# Design review: a minibinder for Campylobacter lysozyme

A threonine near the start of a helix marks this site on Campylobacter lysozyme, offering both its side chain and its backbone for hydrogen bonding. Around it lie an aspartate and a stretch of hydrophobic side chains, with lysines farther along.

Target sequence: MSLKDSIKENEGFRDRAYKDTLGNDTIGYGFLVSALEDDELEFNGGFIEPMSEEIADKILDLKLEKLRIELLKKLSWISSLELSLQEALLEMAYQLGVPKMLGFKNTLECIRLGDFTQAIINLKASLWYKQTPKRVGNLIKALV

Starting binder sequence: QPAEDFTPEERIALIRLAWRDYKNNPGMSREEFRERIRALLGPDDPAAAALAREVDDEAERSQ

Modelled complex:
């Protein structure tokens, strides 16, 4: 399953804005309306809604490109990892956002040092694993 | 599918990873390795017990 396919399956698709469980306006493949940028909205003629699946796919590509750039600026060592692990970490950043992902300091340091066993132990003990075990399981599989 | 459980094949992969990390880290004690296996698989896992025996057997051969 590709990175995009995993995100689409986890987030689902909506062509019109709706409230997520926290009350935030959301559209497309889990896009916060407040986080849509001008170059992303350009795919949709500057409008937020209606947003077709084709347009949401293009916006997702651009968001992932920007996210990869941001992630590698913060954690440049990720670029030397196996590609499957890089994509699993990018998916982690998509789900959590970069600031919350950076809070996994011990797990990220373990991955940086190549101690994947301890990284997996830390992940299995996390609230993130308790809340979304399938998503964290995908990262664990990329570490073995 | 239980979201917290790994398949038998995935469990073997975790064991192989932990074994590799142990063998490549001369600073890791046998007790530290056993604690890692318990953290990965849970206490009393038969595969963890088998791996602990292999570690003990290897240490005896090294005397």
């Amino acid at each position: 399953m590709s990175l995009k396919d995993s995100i689409k399956e986890n987030e689902g698709f909506r062509d019109r804005a709706y409230k997520d469980t926290l009350g935030n306006d959301t559209i497309g493949y889990g896009f916060l309306v407040s986080a849509l940028e001008d170059d992303e909205l350009e795919f949709n003629g500057g409008f937020i809604e209606p947003m077709s699946e084709e347009i949401a796919d293009k916006i997702l590509d651009l968001k992932l490109e920007k996210l990869r750039i941001e992630l590698l600026k913060k954690l440049s060592w990720i670029s030397s990892l196996e590609l499957s692990l890089q994509e699993a970490l990018l998916e982690m950043a998509y789900q959590l956002g970069v600031p919350k992902m950076l809070g996994f300091k011990n797990t990220l340091e373990c991955i940086r040092l190549g101690d994947f066993t301890q990284a997996i132990i830390n992940l299995k003990a996390s609230l993130w694993y308790k809340q979304t075990p399938k998503r964290v399981g995908n990262l664990i599989k990329a570490l073995v | 599918q239980p979201a917290e459980d790994f398949t038998p094949e995935e469990r073997i992969a975790l064991i192989r990873l932990a074994w590799r990390d142990y063998k490549n880290n001369p600073g890791m004690s046998r007790e530290e390795f056993r604690e890692r296996i318990r953290a990965l698989l849970g206490p009393d896992d038969p595969a963890a017990a088998a791996l602990a025996r292999e570690v003990d057997d290897e240490a005896e051969r090294s005397q």

All structures here are predicted, and every change in binding is computed from them rather than measured.

The binder has 63 residues, so positions numbered above 100 always belong to the target. In the starting design, helix 1 lays A13, L14 and L17 across target F116, I120 and V144, while D21 hydrogen-bonds to the threonine, T117. Helix 2 contributes R36, A39 and L40, and a loop adds F6. Each design is compared with the reference, meaning the best design so far, beginning with this one.

## L17W

Put simply, L17W is predicted to make the binder stick far less tightly. In the reference, L17 on helix 1 rests against target F116, whereas the tryptophan design cannot be placed reliably on the target. The indole is probably too bulky for the space leucine occupies, and L17 stays.

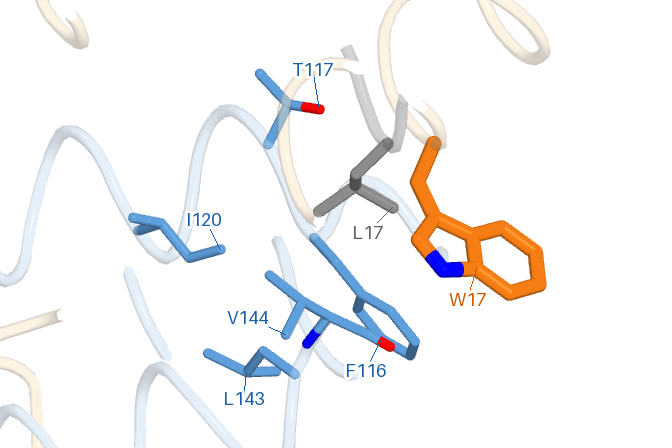
L17W laid onto the earlier design's pose, with the old side chain gray, the new one orange, and target F116, T117, I120, L143 and V144 blue. Dashes in these pictures mark polar contacts in a single prediction; the description keeps to bonds found in a majority of the models.

## K23R/R36K

Once K23R/R36K is introduced, the design becomes a weaker binder in the model. K23 on helix 1 has no lasting target contact, while R36 on helix 2 forms a salt bridge with target D115 and lies against T117 and I121. Both substitutions preserve charge, yet the binding geometry becomes uncertain. Losing the broad guanidinium group at 36 is a plausible cause, though the pair does not isolate it. Neither substitution is kept.

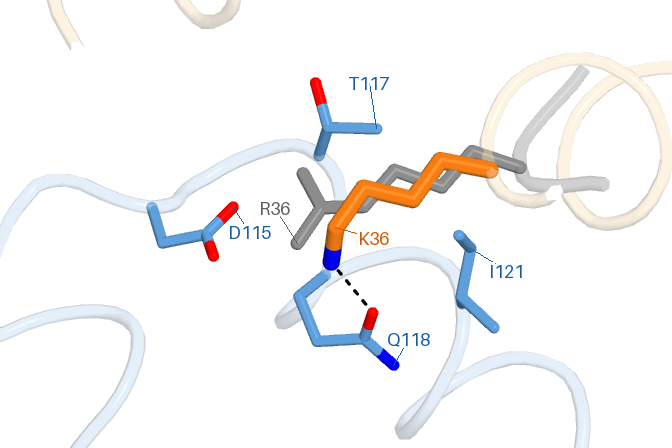
R36K beside target D115, T117, Q118 and I121.

## D5N/G42L

The way I see it, D5N/G42L is a large gain for predicted binding, and it becomes the reference. Both positions lie in loops and previously had no stable target contact. N5 now makes a backbone hydrogen bond to target K124, while L42 still has no regular partner.

The binder also shifts. Its P2 meets target I121, and F6 leaves I140 for I120 and I121. Binder E10 loses its salt bridge to K141, and R36 comes off I121. Better coverage of the isoleucines by the loop may explain the gain, but this design alone cannot assign it to either substitution.

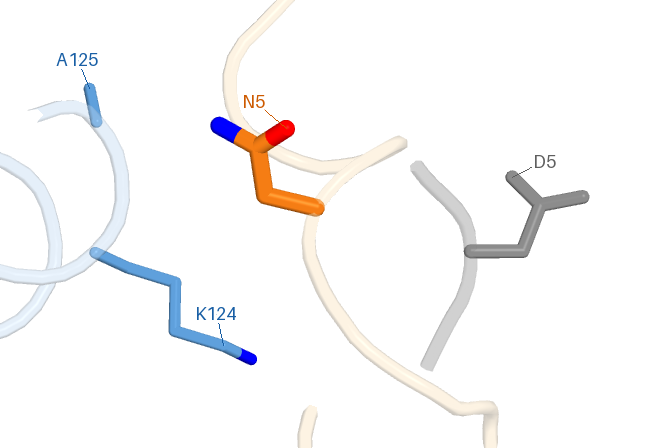
D5N near target K124 and A125, with the old binder laid onto the new pose.

## L14A

With L14A installed, the design is expected to prove a far inferior binder. L14 on helix 1 sits against target I120, and with alanine no dependable arrangement of the complex emerges. A methyl group presumably cannot reach far enough to cover the isoleucine, so L14 remains.

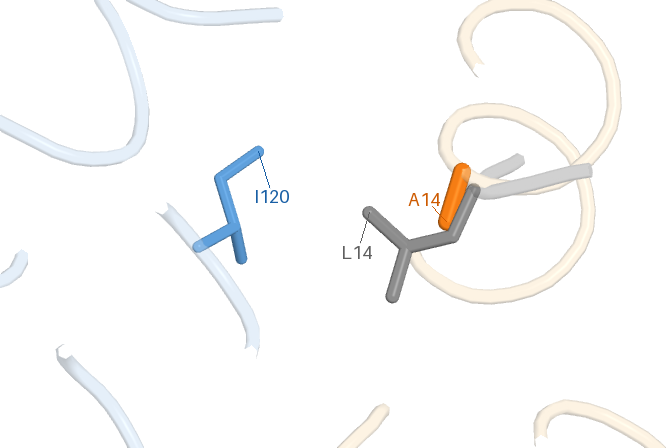
L14A and target I120.

## L17T/N25L

Here is the call for L17T/N25L: predicted binding is sharply down. Binder L17 touches target F116 and V144, but threonine keeps only F116. In the loop, N25 gives up a hydrogen bond to the backbone of target L113, and leucine lies against G114 and D115 instead. Binder M28 also loses its packing against D115, as does R36 against D115 and Q118. Reduced hydrophobic coverage and the missing hydrogen bond could each contribute, and both substitutions are dropped.

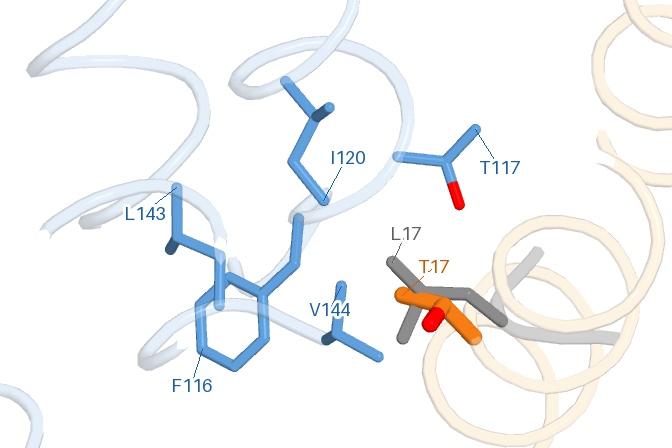
L17T among target F116, T117, I120, L143 and V144.

## A18S

Note that A18S is expected to weaken the complex. At this helix 1 position, alanine and serine both touch target T117 and hydrogen-bond to it through the binder backbone, so the contacts do not explain the loss. Serine's lower helix propensity, or the cost of burying its hydroxyl, may be responsible. A18 stays.

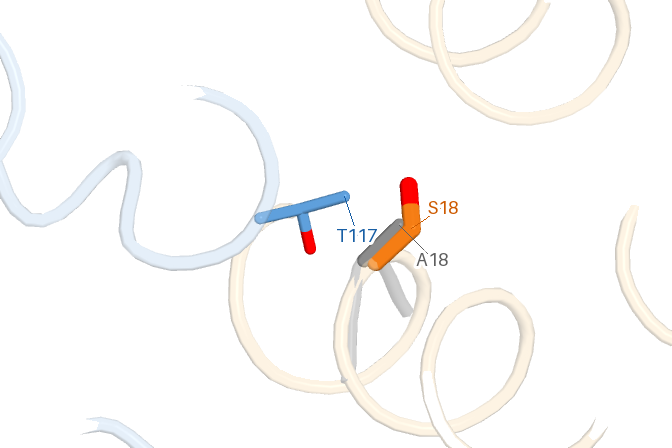
A18S next to target T117.

## R36I

In plain terms, R36I makes the modelled binder hold the target much less tightly. R36 reaches from helix 2 to lie along target D115 and Q118, pairing its charge with D115. Isoleucine only grazes D115, T117, Q118 and I121, and the binder shifts so that L17 meets T117. The short, uncharged side chain cannot supply the salt bridge, which likely accounts for much of the loss. R36 is retained.

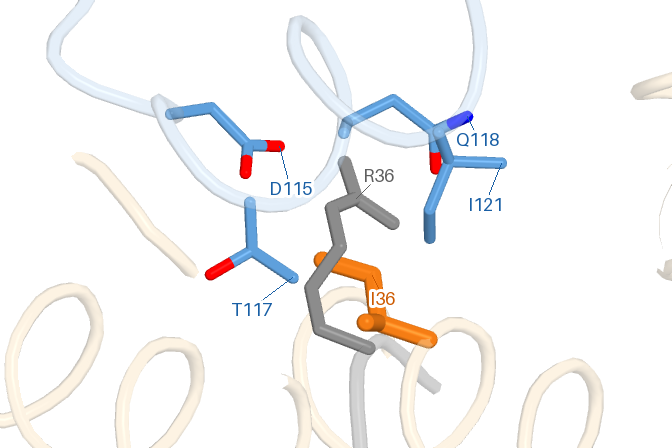
R36I with target D115, T117, Q118 and I121.

## L14Y

Once L14Y is introduced, predicted binding is neither appreciably tighter nor weaker. Tyrosine preserves leucine's contact with target I120 and extends to V144. Taken with L14A, this suggests that the position needs enough bulk to cover I120 and gains little from more. The reference keeps leucine.

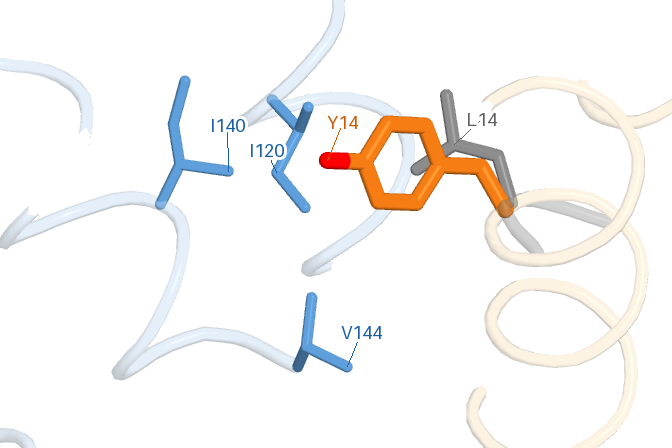
L14Y near target I120, I140 and V144.

## D21L

As I read the prediction, D21L is a heavy loss for binding. D21 on helix 1 nestles against target D115 and F116, hydrogen-bonding to the backbone of F116 and T117 and to the T117 side chain. The leucine design has no well-defined placement. Backbone amides at the start of a helix are natural partners for a carboxylate, and these bonds appear to outweigh any repulsion from nearby D115. D21 stays.

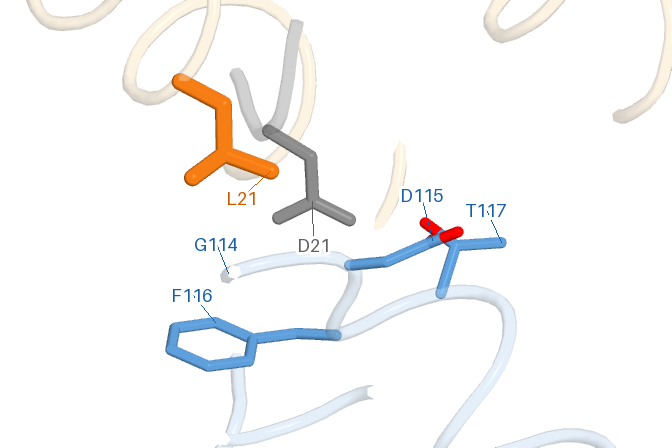
D21L beside target G114, D115, F116 and T117.

## F6I

With F6I in place, the model gives a markedly inferior binder. From its loop, F6 covers target I120, I121 and K124, but with isoleucine the binder's position is unresolved. Since both side chains are hydrophobic, the ring's reach and flat face seem to be what matters. F6 is kept.

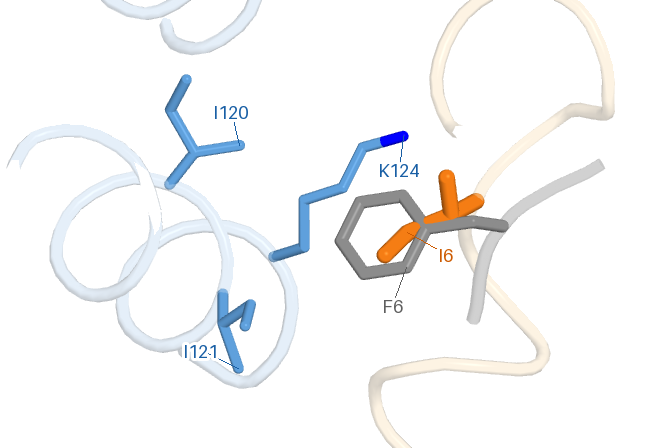
F6I with target I120, I121 and K124.

## E32T

The call for E32T is that computed binding is up, and this design becomes the reference. E32 on helix 2 has no persistent target contact, and threonine only brushes target D115. Nearby, binder R36 gains a hydrogen bond to target Q118. Removing a negative charge may ease repulsion from D115 or free R36 to adopt a better orientation.

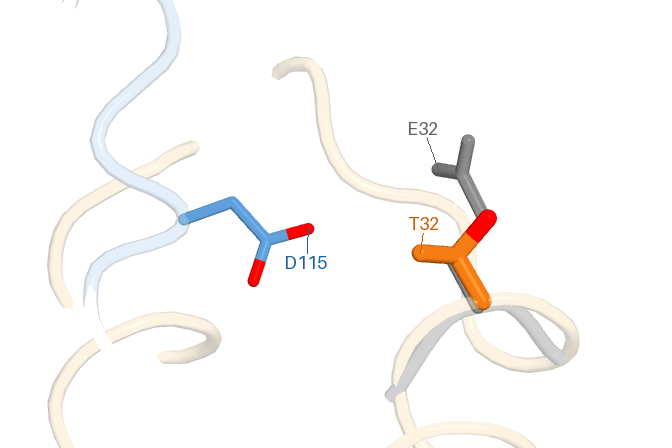
E32T and target D115.

## E10L

E10L is expected to weaken the complex with the target. In the reference, E10 on helix 1 forms a salt bridge with target K124. Leucine finds no consistent partner, and binder L40 also loses contact with target I121. Charge pairing appears more useful here than hydrophobic surface, so E10 remains.

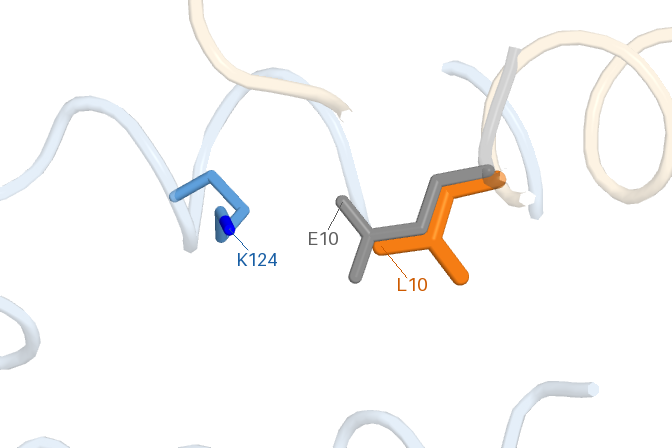
E10L beside target K124.

## F6Q/M28K

Put simply, F6Q/M28K greatly loosens the binder's predicted grip. Both are loop positions: F6 lies over target I120, I121 and K124, and M28 leans on D115. No trustworthy bound arrangement remains after the change. Losing the ring would fit the F6I result, but lysine's share is unknown, even though its charge might seem to suit D115. Neither substitution goes forward.

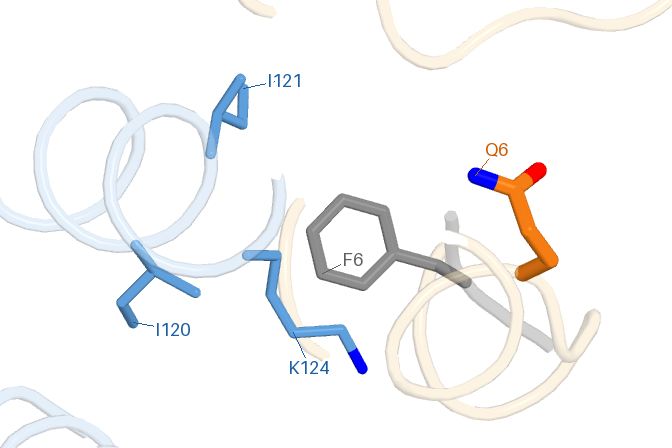
F6Q laid onto the earlier design's pose, with target I120, I121 and K124.

## L17M

Once L17M is made, the design becomes a weaker binder by prediction. Methionine retains leucine's contacts with target F116 and V144 and adds I120, so lost contacts are not the explanation. Its flexible chain may cost more to hold still, or fit less snugly. Alongside the tryptophan and threonine designs, this points to a preference for leucine's size and shape, and L17 stays.

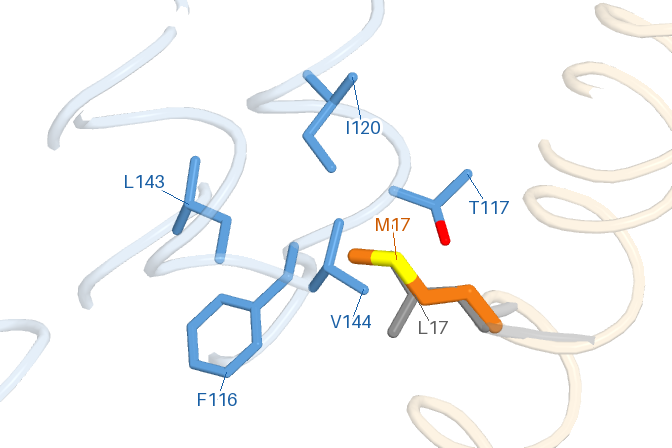
L17M among target F116, T117, I120, L143 and V144.

## D21F/A39P

To my eye, D21F/A39P is a major loss for modelled binding. Phenylalanine rests against target L113, G114 and D115 but lacks aspartate's hydrogen bonds to F116 and T117. Proline loses A39's faint contact with target I121 and may distort helix 2.

Elsewhere, binder L14 gains packing and a backbone hydrogen bond with T117. However, the hydrogen bonds from N25 to L113 and from R36 to Q118 disappear, as does the contact between M28 and D115. Either substitution could be damaging, and both are discarded.

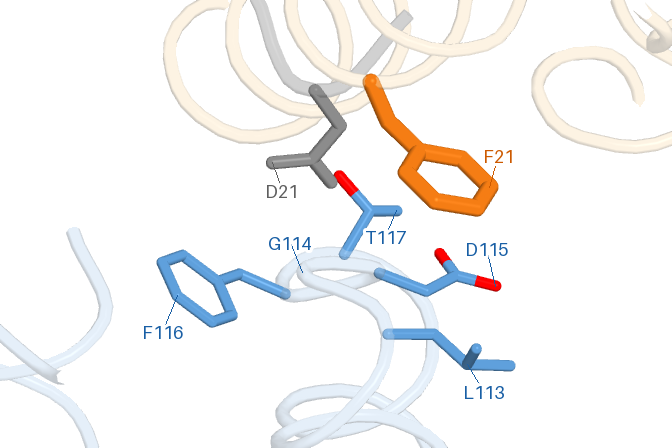
D21F with target L113, G114, D115, F116 and T117.

## R20Y/T32N

With R20Y/T32N installed, the binder is predicted to be far inferior. R20 on helix 1 only skims target F116, L143 and V144, and T32 on helix 2 is similarly marginal at D115. Even so, the new design cannot be positioned with confidence. Such light contacts do not explain the size of the loss or identify which substitution causes it. The reference stands.

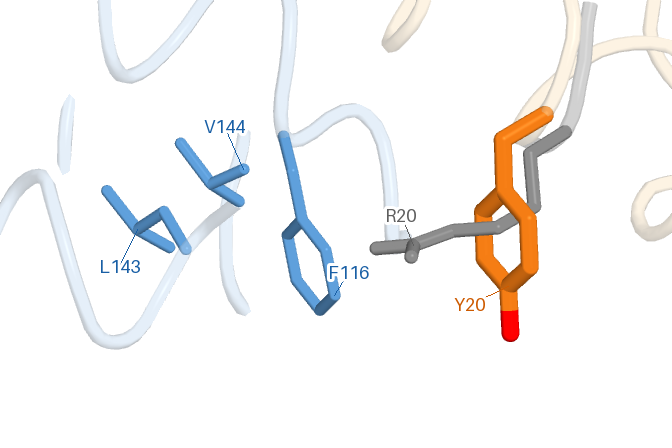
R20Y near target F116, L143 and V144.

## N5D

Here is the call for N5D: predicted binding is essentially flat. Restoring the starting aspartate preserves the loop's backbone hydrogen bond to target K124, although binder L17 loses contact with V144 and L40 with I121. Asparagine thus seems dispensable, which points to G42L as the likelier source of the earlier gain, perhaps through an effect on loop conformation. The reference keeps N5.

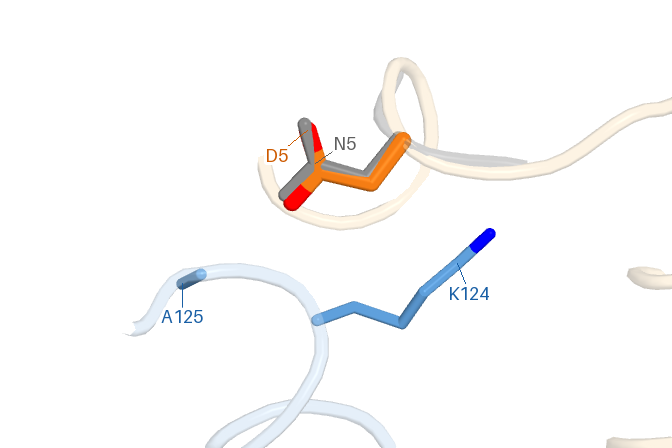
N5D beside target K124 and A125.

## E35A

Note that E35A is expected to leave the complex about as stable as before. Neither glutamate nor alanine at this helix 2 position engages the target consistently. Binder L40 loses its contact with target I121 at no evident cost. The substitution is not carried forward.

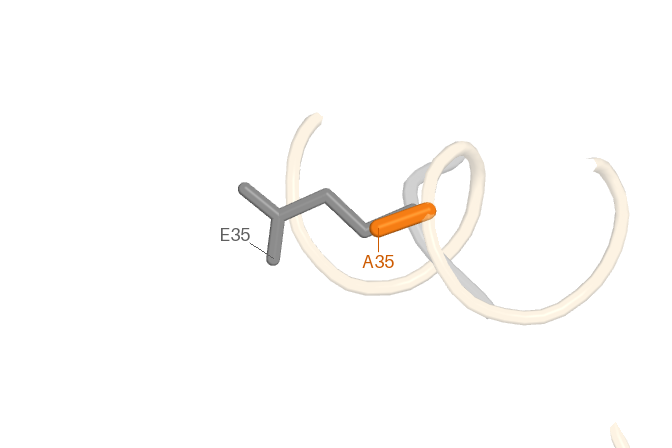
E35A, with no target residue close enough to be drawn.

## R20M

Simply put, R20M makes the binder stick far less tightly in the model. Arginine's glancing contacts with target F116, L143 and V144 give way to no sustained contact. This design isolates position 20 as important, but the contacts do not show why. Arginine might support the binder's own fold or contribute longer-range electrostatics, and it stays.

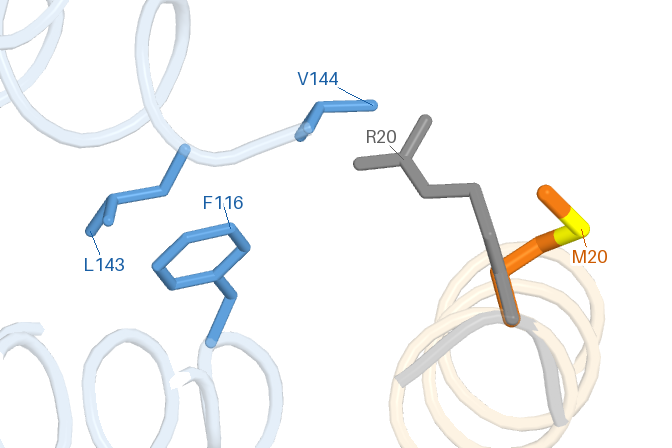
R20M near target F116, L143 and V144.

## D5N/E32T/G42L

The best design overall carries D5N/E32T/G42L. It is predicted to bind far better than the starting design, and its interface is modelled with confidence.

Final binder sequence: QPAENFTPEERIALIRLAWRDYKNNPGMSRETFRERIRALLLPDDPAAAALAREVDDEAERSQ

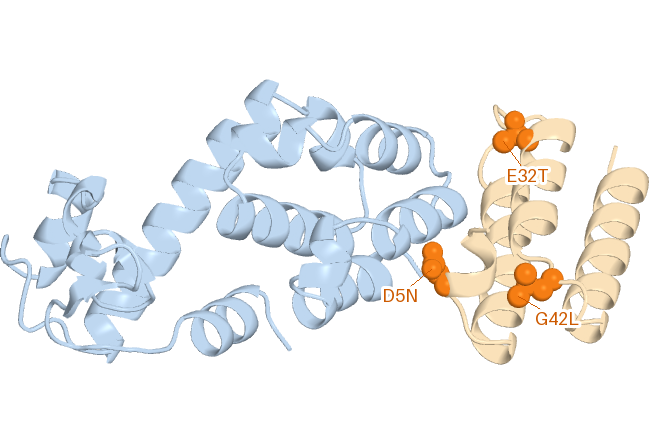
The whole final complex, with the target pale blue, the binder pale orange and the side chains that differ from the start as orange spheres.

## What this target wants from a binder

The predictions favor polar partners around the start of the target helix. Binder D21 supplies a carboxylate for the F116 and T117 backbone and the T117 hydroxyl, with a small alanine at 18 alongside. Arginine at 36 reaches target D115 and Q118, and neutral threonine is preferred to glutamate at 32. Binder N25 and M28 line this end of the site, though neither is tested alone.

Across the hydrophobic surface, they favor specific shapes: phenylalanine at 6 over target I120, I121 and K124, leucine at 17 against F116 and V144, and leucine or tyrosine at 14 covering I120. Glutamate at 10 complements target K124. Binder R20, and probably L42, are also worth keeping despite having little or no direct contact, while position 5 accepts aspartate or asparagine and 35 tolerates alanine.

The predictions argue against hydrophobic replacements for the charged binder residues at 10, 20, 21 and 36, and against removing the ring at 6, trimming 14 to alanine, placing serine at 18 or reshaping 17. Touching more of the target does not by itself improve computed binding, as L14Y and L17M both show.